Client: How does a small binder hold on to a site made largely of greasy strand side chains, with charged and polar groups scattered among them? My target is a 2OG-Fe(II) oxygenase from Pseudomonadota, and my design is a 72-residue minibinder.

Target: MPRADGGAPLSLDAERLAQADDDLLNLVVMNLFRPGTINLQKYFADSGAYPYWHCELHPSPEDQGESLHRVVLWTIYLNDKFREGETEFLYQRRKIVPKTGSLLIAPTAFTHTHRGNMPKGGDKYIATSWVLFRRRAAAG

Starting design: MIFNANSNDDYFKEEDFDKNIEIIEKALKEPPKVNIELLDEFFKPLAEFIKKAAFEGVYELLKKKREEKRKQ

Here is the predicted structure of the unmutated complex.
Amino acid sequence: MPRADGGAPLSLDAERLAQADDDLLNLVVMNLFRPGTINLQKYFADSGAYPYWHCELHPSPEDQGESLHRVVLWTIYLNDKFREGETEFLYQRRKIVPKTGSLLIAPTAFTHTHRGNMPKGGDKYIATSWVLFRRRAAAG
Amino acid sequence: MIFNANSNDDYFKEEDFDKNIEIIEKALKEPPKVNIELLDEFFKPLAEFIKKAAFEGVYELLKKKREEKRKQ
């Protein structure tokens, strides 16, 4: 549904919103979000880890606001023949046990501060990235 | 920042790419198992966007990286 930029408010009545839920929500997703650059990572058995508590959403002077657009993080675990190697969430008090082919989705904010525990007895392989807000075009 | 600060796919052997591509191909043909999903009420279209972006994106990236490794 196009909306004129002449200042008219966008509104939907409750009946139309209920009937257009999926289509409207899909349009919102396509216009708001973009995928980030994917990183492939190997954590060496018995030595590789990210032991520091961290989150993904933070200001950074070097990335021109890119990190502030991070909405969710995701991780695909590419293998699981090792012990431990969990993704641990501090405030949720959860350790996410890797399972081959499974997908983790988490918010990027400090509420989901997390770390990567060391895999034992086997290397750990993951693919990981974010979904970000699309950046606004410069005014033209 | 992503989970591990070290981006280190240079340590992938060619056979690692083969195995990882097979895992992703299976996930693309069958609904992926998700350890943690966003709740149904947490904006289902975004969850579907993430699933598609993640599995299709990793598939293409793994194929690209495997080809690069074969040329070394």
């Amino acid at each position: 549904m196009p909306r004129a930029d002449g200042g008219a408010p966008l509104s939907l009545d409750a009946e139309r919103l209920a009937q257009a839920d999926d289509d409207l929500l899909n349009l919102v997703v396509m216009n708001l979000f973009r995928p980030g650059t994917i990183n492939l990572q190997k954590y060496f058995a018995d030595s590789g880890a990210y032991p520091y508590w961290h989150c993904e959403l933070h200001p950074s002077p070097e990335d021109q606001g890119e990190s502030l657009h991070r909405v969710v993080l995701w991780t695909i675990y590419l293998n699981d023949k090792f012990r431990e190697g969990e993704t641990e969430f501090l405030y949720q008090r959860r350790k996410i046990v890797p399972k081959t082919g499974s997908l983790l989705i988490a918010p990027t904010a400090f509420t989901h501060t997390h770390r990567g525990n060391m895999p034992k007895g086997g290397d750990k392989y993951i693919a990981t990235s974010w979904v970000l807000f699309r950046r606004r075009a410069a005014a033209g | 920042m992503i989970f591990n600060a070290n981006s280190n796919d240079d340590y992938f052997k060619e056979e690692d790419f083969d195995k990882n591509i097979e895992i992703i191909e299976k996930a693309l043909k069958e609904p992926p198992k998700v350890n943690i999903e966003l709740l149904d009420e947490f904006f289902k279209p975004l969850a579907e966007f993430i699933k598609k972006a993640a599995f299709e994106g990793v598939y293409e990236l793994l194929k690209k990286k495997r080809e690069e490794k074969r040329k070394q």

Consultant: In general, it has to cover nonpolar surface closely without burying polar groups that lack partners. Every structure and effect here is computed, and none is confirmed by experiment. Each mutant is compared with the reference, meaning the best design so far.

Client: What does N20M+I23V+F49Y do to the starting design?

Consultant: It gives a better predicted binder, which becomes the reference. In the binder's first helix, N20 meets only target L78, whereas methionine also reaches L40 and Y125. V23 keeps target T100 and adds L78. In the second helix, Y49 retains target V29 and V131 but gives up F33 and R34. Better coverage of nonpolar surface may explain the gain, though no substitution is tested alone.

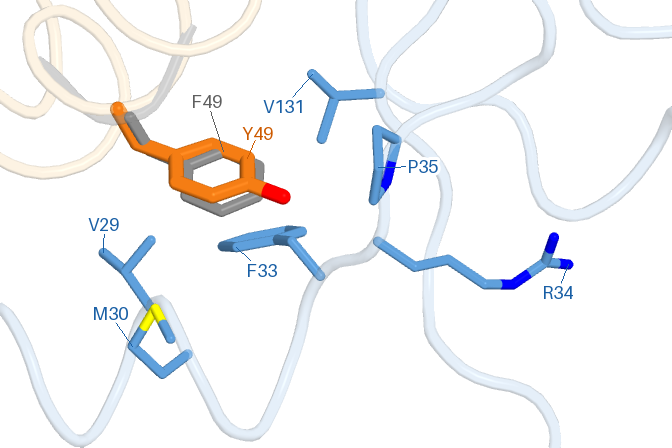
F49Y beside target V29, F33, R34 and V131, with the old side chain gray, the new one orange and target residues blue. Each close-up shows one of several predicted models, with close polar atoms joined by dashes; some don't hold up in repeat predictions, and the text doesn't count them.

Client: And K19M, in the first helix?

Consultant: This is predicted to improve binding and is carried forward. The lysine has no consistent partner, while methionine lies against target N79 and Y125, plausibly because an uncharged chain settles more readily beside an aromatic ring. The binder also repositions, with its D16 forming a salt bridge to target K42 and its I36 meeting I96 and L104, so the benefit may be partly indirect.

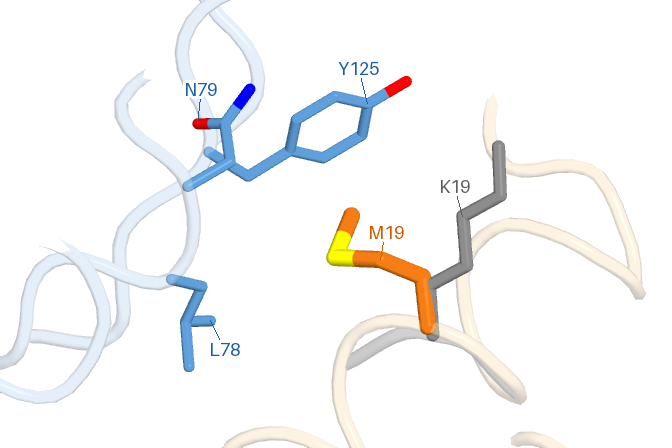
K19M with target L78, N79 and Y125.

Client: What about F43L, in the second helix?

Consultant: That mutant is a much poorer predicted binder. Phenylalanine rests against target V71, and leucine finds no lasting contact. Both are hydrophobic, so the ring's reach or flat shape probably matters.

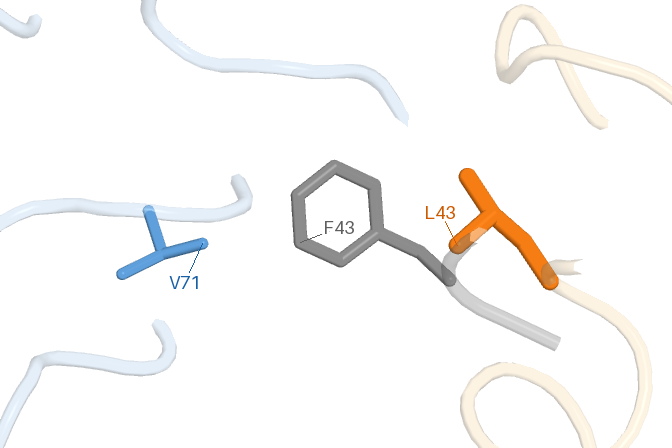
F43L with target V71.

Client: How does I50F fare, further along that helix?

Consultant: It is predicted to impair binding severely. Isoleucine sits against target W74, I105 and V131. Phenylalanine keeps V131 but trades the others for F33 and V72. I infer that the ring cannot occupy the space that suits a compact, branched chain.

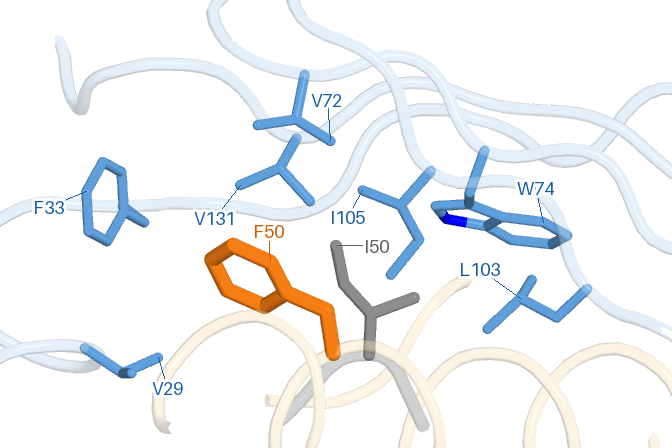
I50F among target F33, V72, W74, I105 and V131.

Client: Does A5W, in the N-terminal loop, change anything?

Consultant: Predicted binding stays about level, so the reference stands. Alanine has no regular contact, whereas tryptophan reaches target Q41, Y43 and Y50. Contacts also come and go elsewhere, and the added aromatic surface brings no net benefit.

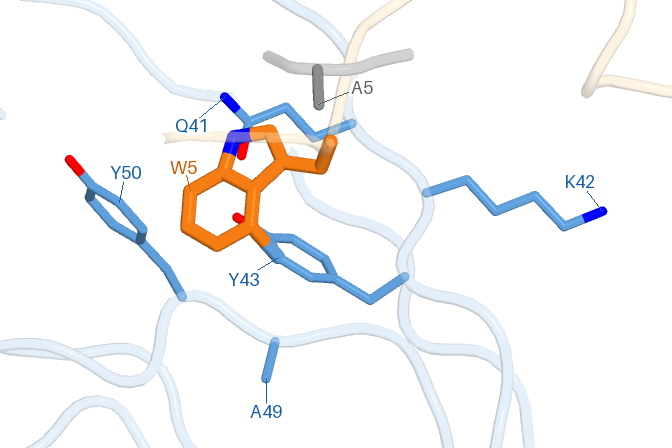
A5W near target Q41, Y43 and Y50.

Client: What happens with F55A?

Consultant: The result is a poorer predicted binder. F55, in the second helix, covers target I76 and L103, while alanine only grazes I76. A methyl group is probably too small to shield this hydrophobic patch.

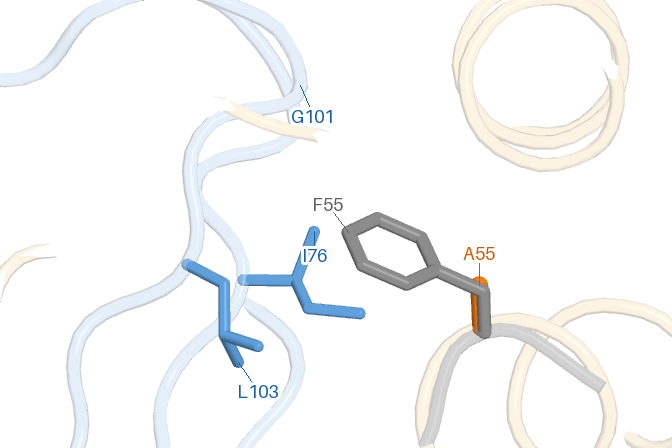
F55A with target I76 and L103.

Client: And L61F, toward the end of that helix?

Consultant: It makes little difference to predicted binding. Leucine touches target I38 and L40, and phenylalanine keeps only L40. Meanwhile binder N6 gains a backbone hydrogen bond to target L40, which may offset the loss. The reference keeps leucine.

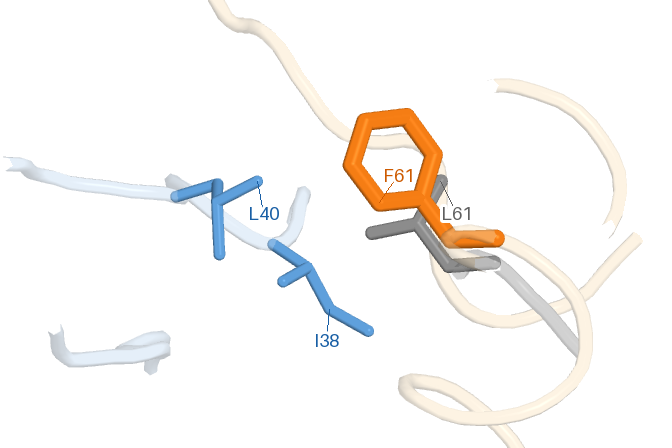
L61F with target I38 and L40.

Client: What does Y11S do in the loop before the first helix?

Consultant: Predicted binding is essentially unchanged, and it is not adopted. Serine loses the tyrosine's contact with target F44 but preserves the backbone hydrogen bond to K42. The ring therefore seems dispensable.

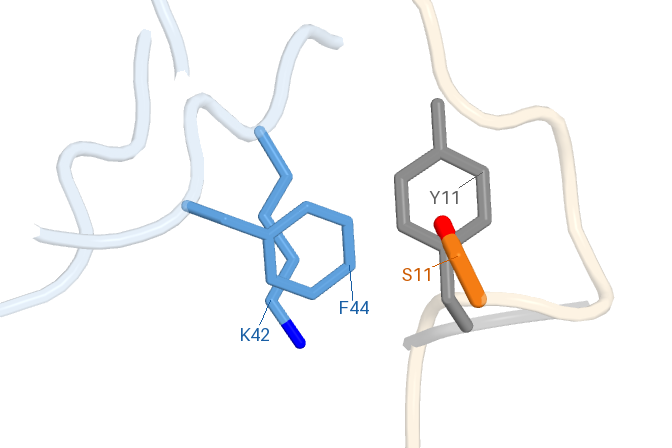
Y11S with target K42 and F44.

Client: How about V23E+I36T+E37Q?

Consultant: Together they are predicted to impair binding sharply. E23 keeps target T100 but loses L78. On the binder's short strand, I36 lies against target R94, I96 and L104, and threonine holds none of them. Q37 hydrogen-bonds to target R94, where glutamate only brushes I105. Making hydrophobic positions polar may cost more than the new bonding returns, but the blame cannot be divided.

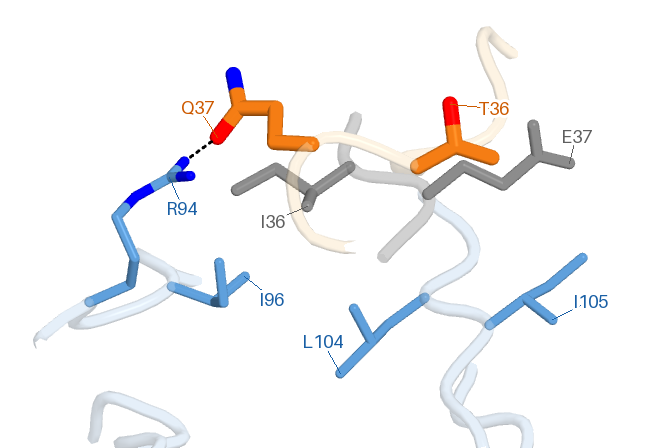
I36T+E37Q with target R94, I96, L104 and I105.

Client: What of D16V+L38M+F55Y?

Consultant: This is a poorer predicted binder. V16 still touches target Y125 but cannot make aspartate's hydrogen bond to it or the salt bridge to K42. On the strand, M38 meets target P107 in place of leucine's F89, A106 and H112, and loses a backbone bond to I105. Y55 keeps target I76 and L103 and adds hydrogen bonds to the backbone of G101 and L103. The binder also moves, so no single cause stands out.

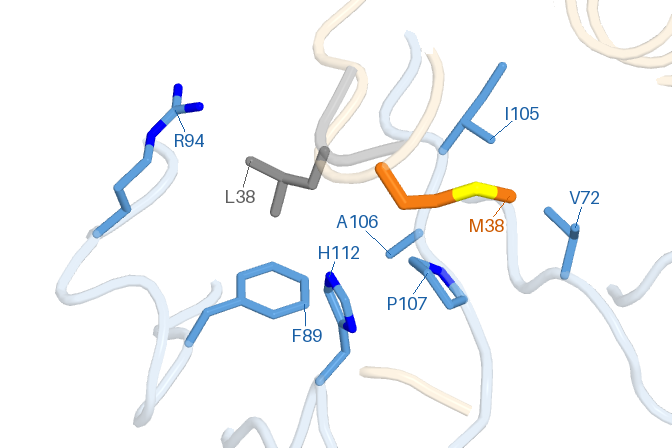
L38M with target F89, I105, A106, P107 and H112.

Client: What if L38A is made alone?

Consultant: It is predicted to impair binding. Alanine touches target P107, giving up leucine's contacts with F89, A106 and H112 and its backbone bond to I105. Lost side-chain bulk is a plausible cause, although the strand's other contacts rearrange too.

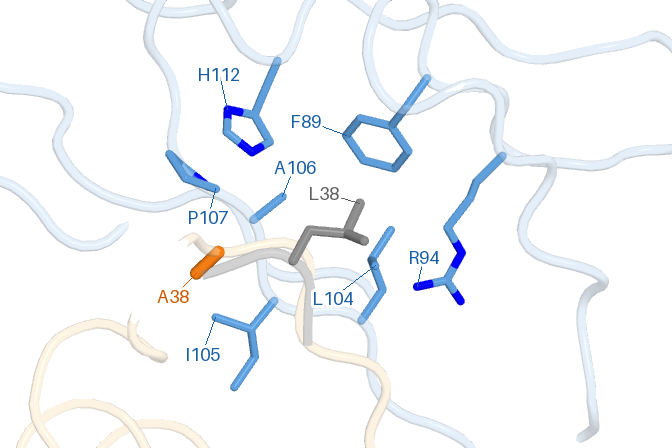
L38A with target F89, A106, P107 and H112.

Client: How does F12Y+D16F+I24L compare?

Consultant: It is a far poorer predicted binder. Y12, in the loop, keeps target K42 and Y125 but loses L40 and Q41. F16 touches target Y125 without aspartate's polar bonds, and L24 only skims L78, which isoleucine contacts properly. The binder shifts, and its M19 leaves target N79 and Y125. Extra bulk may crowd this region, though the substitutions cannot be judged separately.

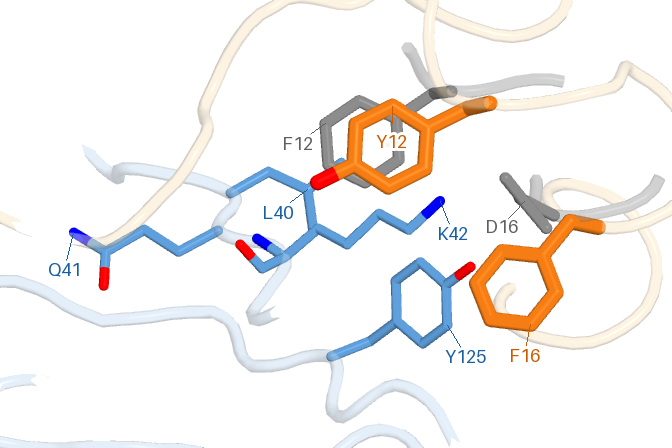
F12Y+D16F with target L40, Q41, K42 and Y125.

Client: What about L38Y?

Consultant: Predicted binding is about the same, and leucine stays. Like alanine, tyrosine touches target P107 and loses F89, A106, H112 and the backbone bond to I105. Those losses alone therefore cannot explain alanine's result. A large side chain may compensate, or binder E37 may help by reaching target F89.

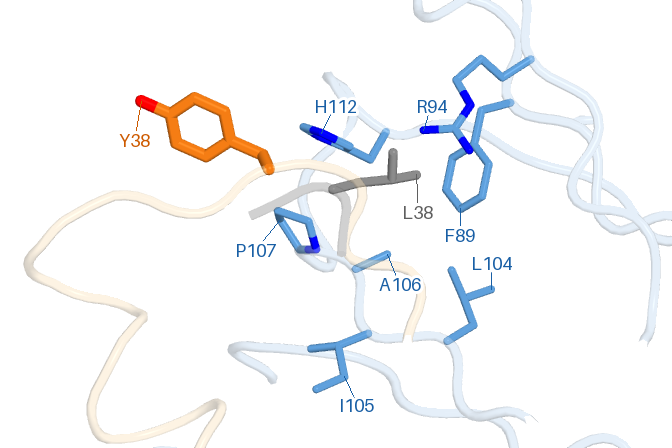
L38Y with target F89, A106, P107 and H112.

Client: And F3L+I36V+L62E?

Consultant: That combination is predicted to impair binding greatly. L3 finds target Y50, where phenylalanine has no stable partner. V36 exchanges target R94, I96 and L104 for I105. In the second helix, E62 has only a glancing contact with target L40, which leucine covers. A carboxylate beside that greasy residue could be costly, but the binder also reorients and the effect is not isolated.

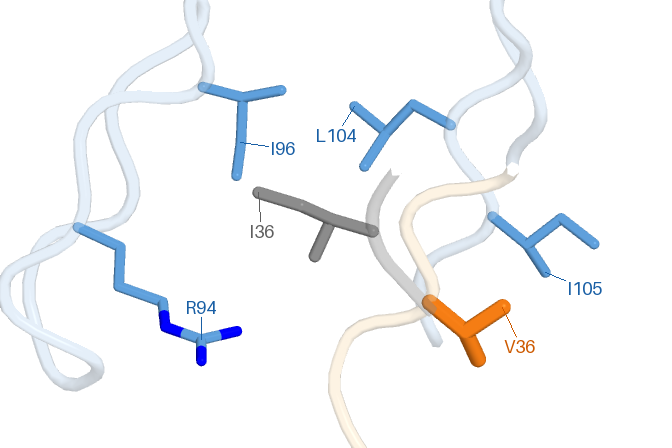
I36V with target R94, I96, L104 and I105.

Client: What does M1Y do at the N-terminus?

Consultant: It yields a poorer predicted binder. Methionine has no persistent contact, and tyrosine merely brushes target S47 and A49. The binder sits differently and its L46 loses target V72, but the local contacts do not explain the decline.

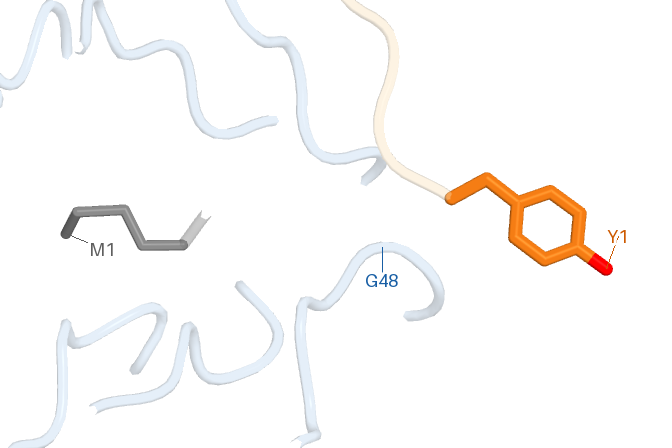
M1Y near target G48, with the old binder overlaid on the new pose.

Client: How does F55R fare?

Consultant: Arginine is predicted to impair binding. It still lies against target I76 but lets go of L103. Its charged tip is probably ill suited to this nonpolar patch.

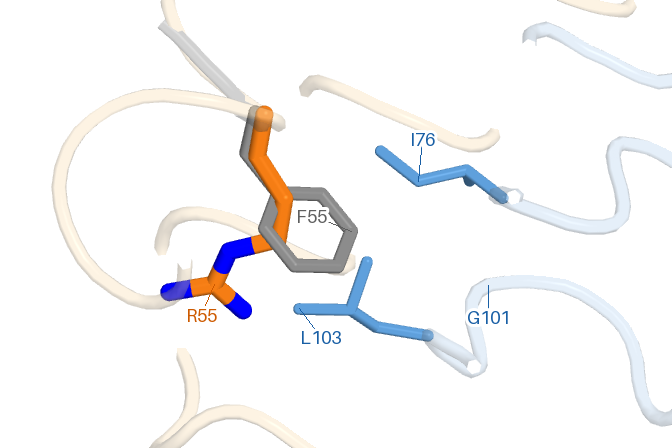
F55R with target I76, G101 and L103.

Client: What about P31L+L46T+F55L?

Consultant: This mutant is a better predicted binder and becomes the reference. Loop position 31 has no regular target contact before or after. In the second helix, T46 meets target L25 in place of leucine's F33, V72 and V131. L55 keeps only target I76, as arginine does, which suggests that hydrophobic character matters more here than reaching L103. The binder resettles, and its E37 gains a salt bridge to target R94. That bridge also appears in poorer mutants, so neither it nor any one substitution earns the credit.

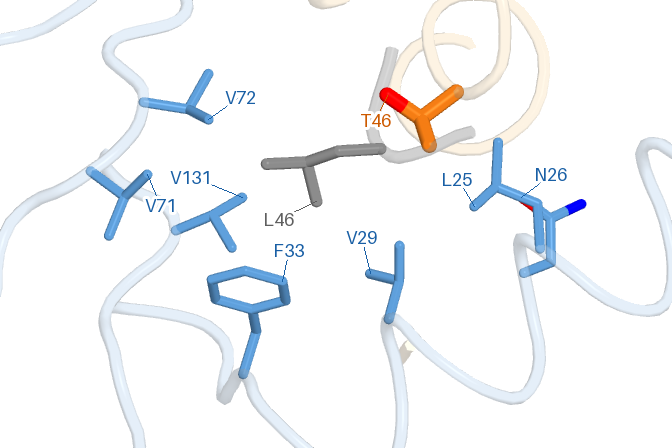
L46T with target L25, F33, V72 and V131.

Client: And Y11F+M19F+M20L?

Consultant: Predicted binding hardly moves, so the reference is retained. F11 contacts target F44, where tyrosine only grazes K42. F19 keeps target N79 but loses Y125, and L20 matches methionine's contacts with L78 and Y125. The salt bridge from binder D16 to target K42 disappears, so it may not be essential.

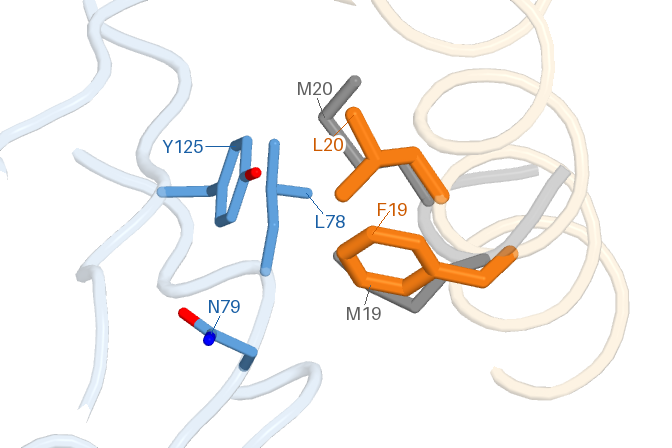
M19F+M20L with target L78, N79 and Y125.

Client: Which design comes out best overall?

Consultant: The one carrying K19M+N20M+I23V+P31L+L46T+F49Y+F55L. It is a far better predicted binder than the starting design, and its interface is modelled with confidence.

Final design: MIFNANSNDDYFKEEDFDMMIEVIEKALKELPKVNIELLDEFFKPTAEYIKKAALEGVYELLKKKREEKRKQ

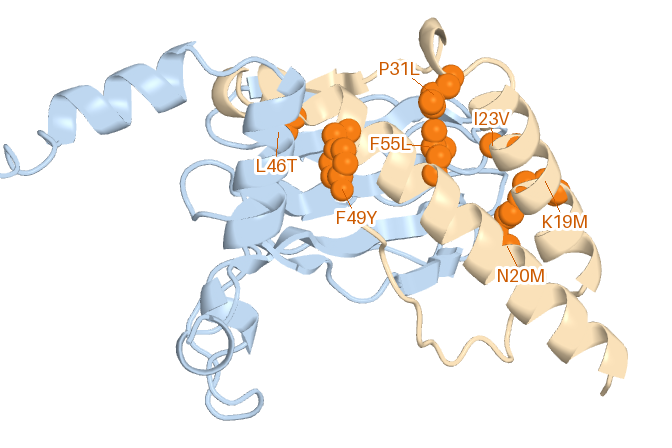
The final complex, with the target pale blue, the binder pale orange and side chains that differ from the start as orange spheres.

Client: So what does this target want from a binder?

Consultant: The predictions favor well-fitted hydrophobic side chains on both helices. The clearest cases are an aromatic ring at binder position 43, which ends up against target V72, I105, A106 and P107, and isoleucine at 50, against W74 and I105. Position 55 appears to need a sizeable nonpolar residue, leucine or phenylalanine, over target I76. On the first helix, methionine is favored over lysine at 19, and nonpolar residues at 20, 23 and 24 cover target L78.

Between the helices, the binder's strand pairs with the backbone of target L103 and I105, with binder L39 nestled by F89, I96 and L104. Position 38 does better with leucine or tyrosine than with alanine. Binder F12, D16, I36 and L62 are sensible to keep, though that evidence comes only from combined substitutions.

The predictions argue against leucine at 43, phenylalanine at 50, alanine or arginine at 55 and tyrosine at 1, and more tentatively against charges at 23 or 62. Adding aromatic bulk at 5 or 61 brings no predicted gain.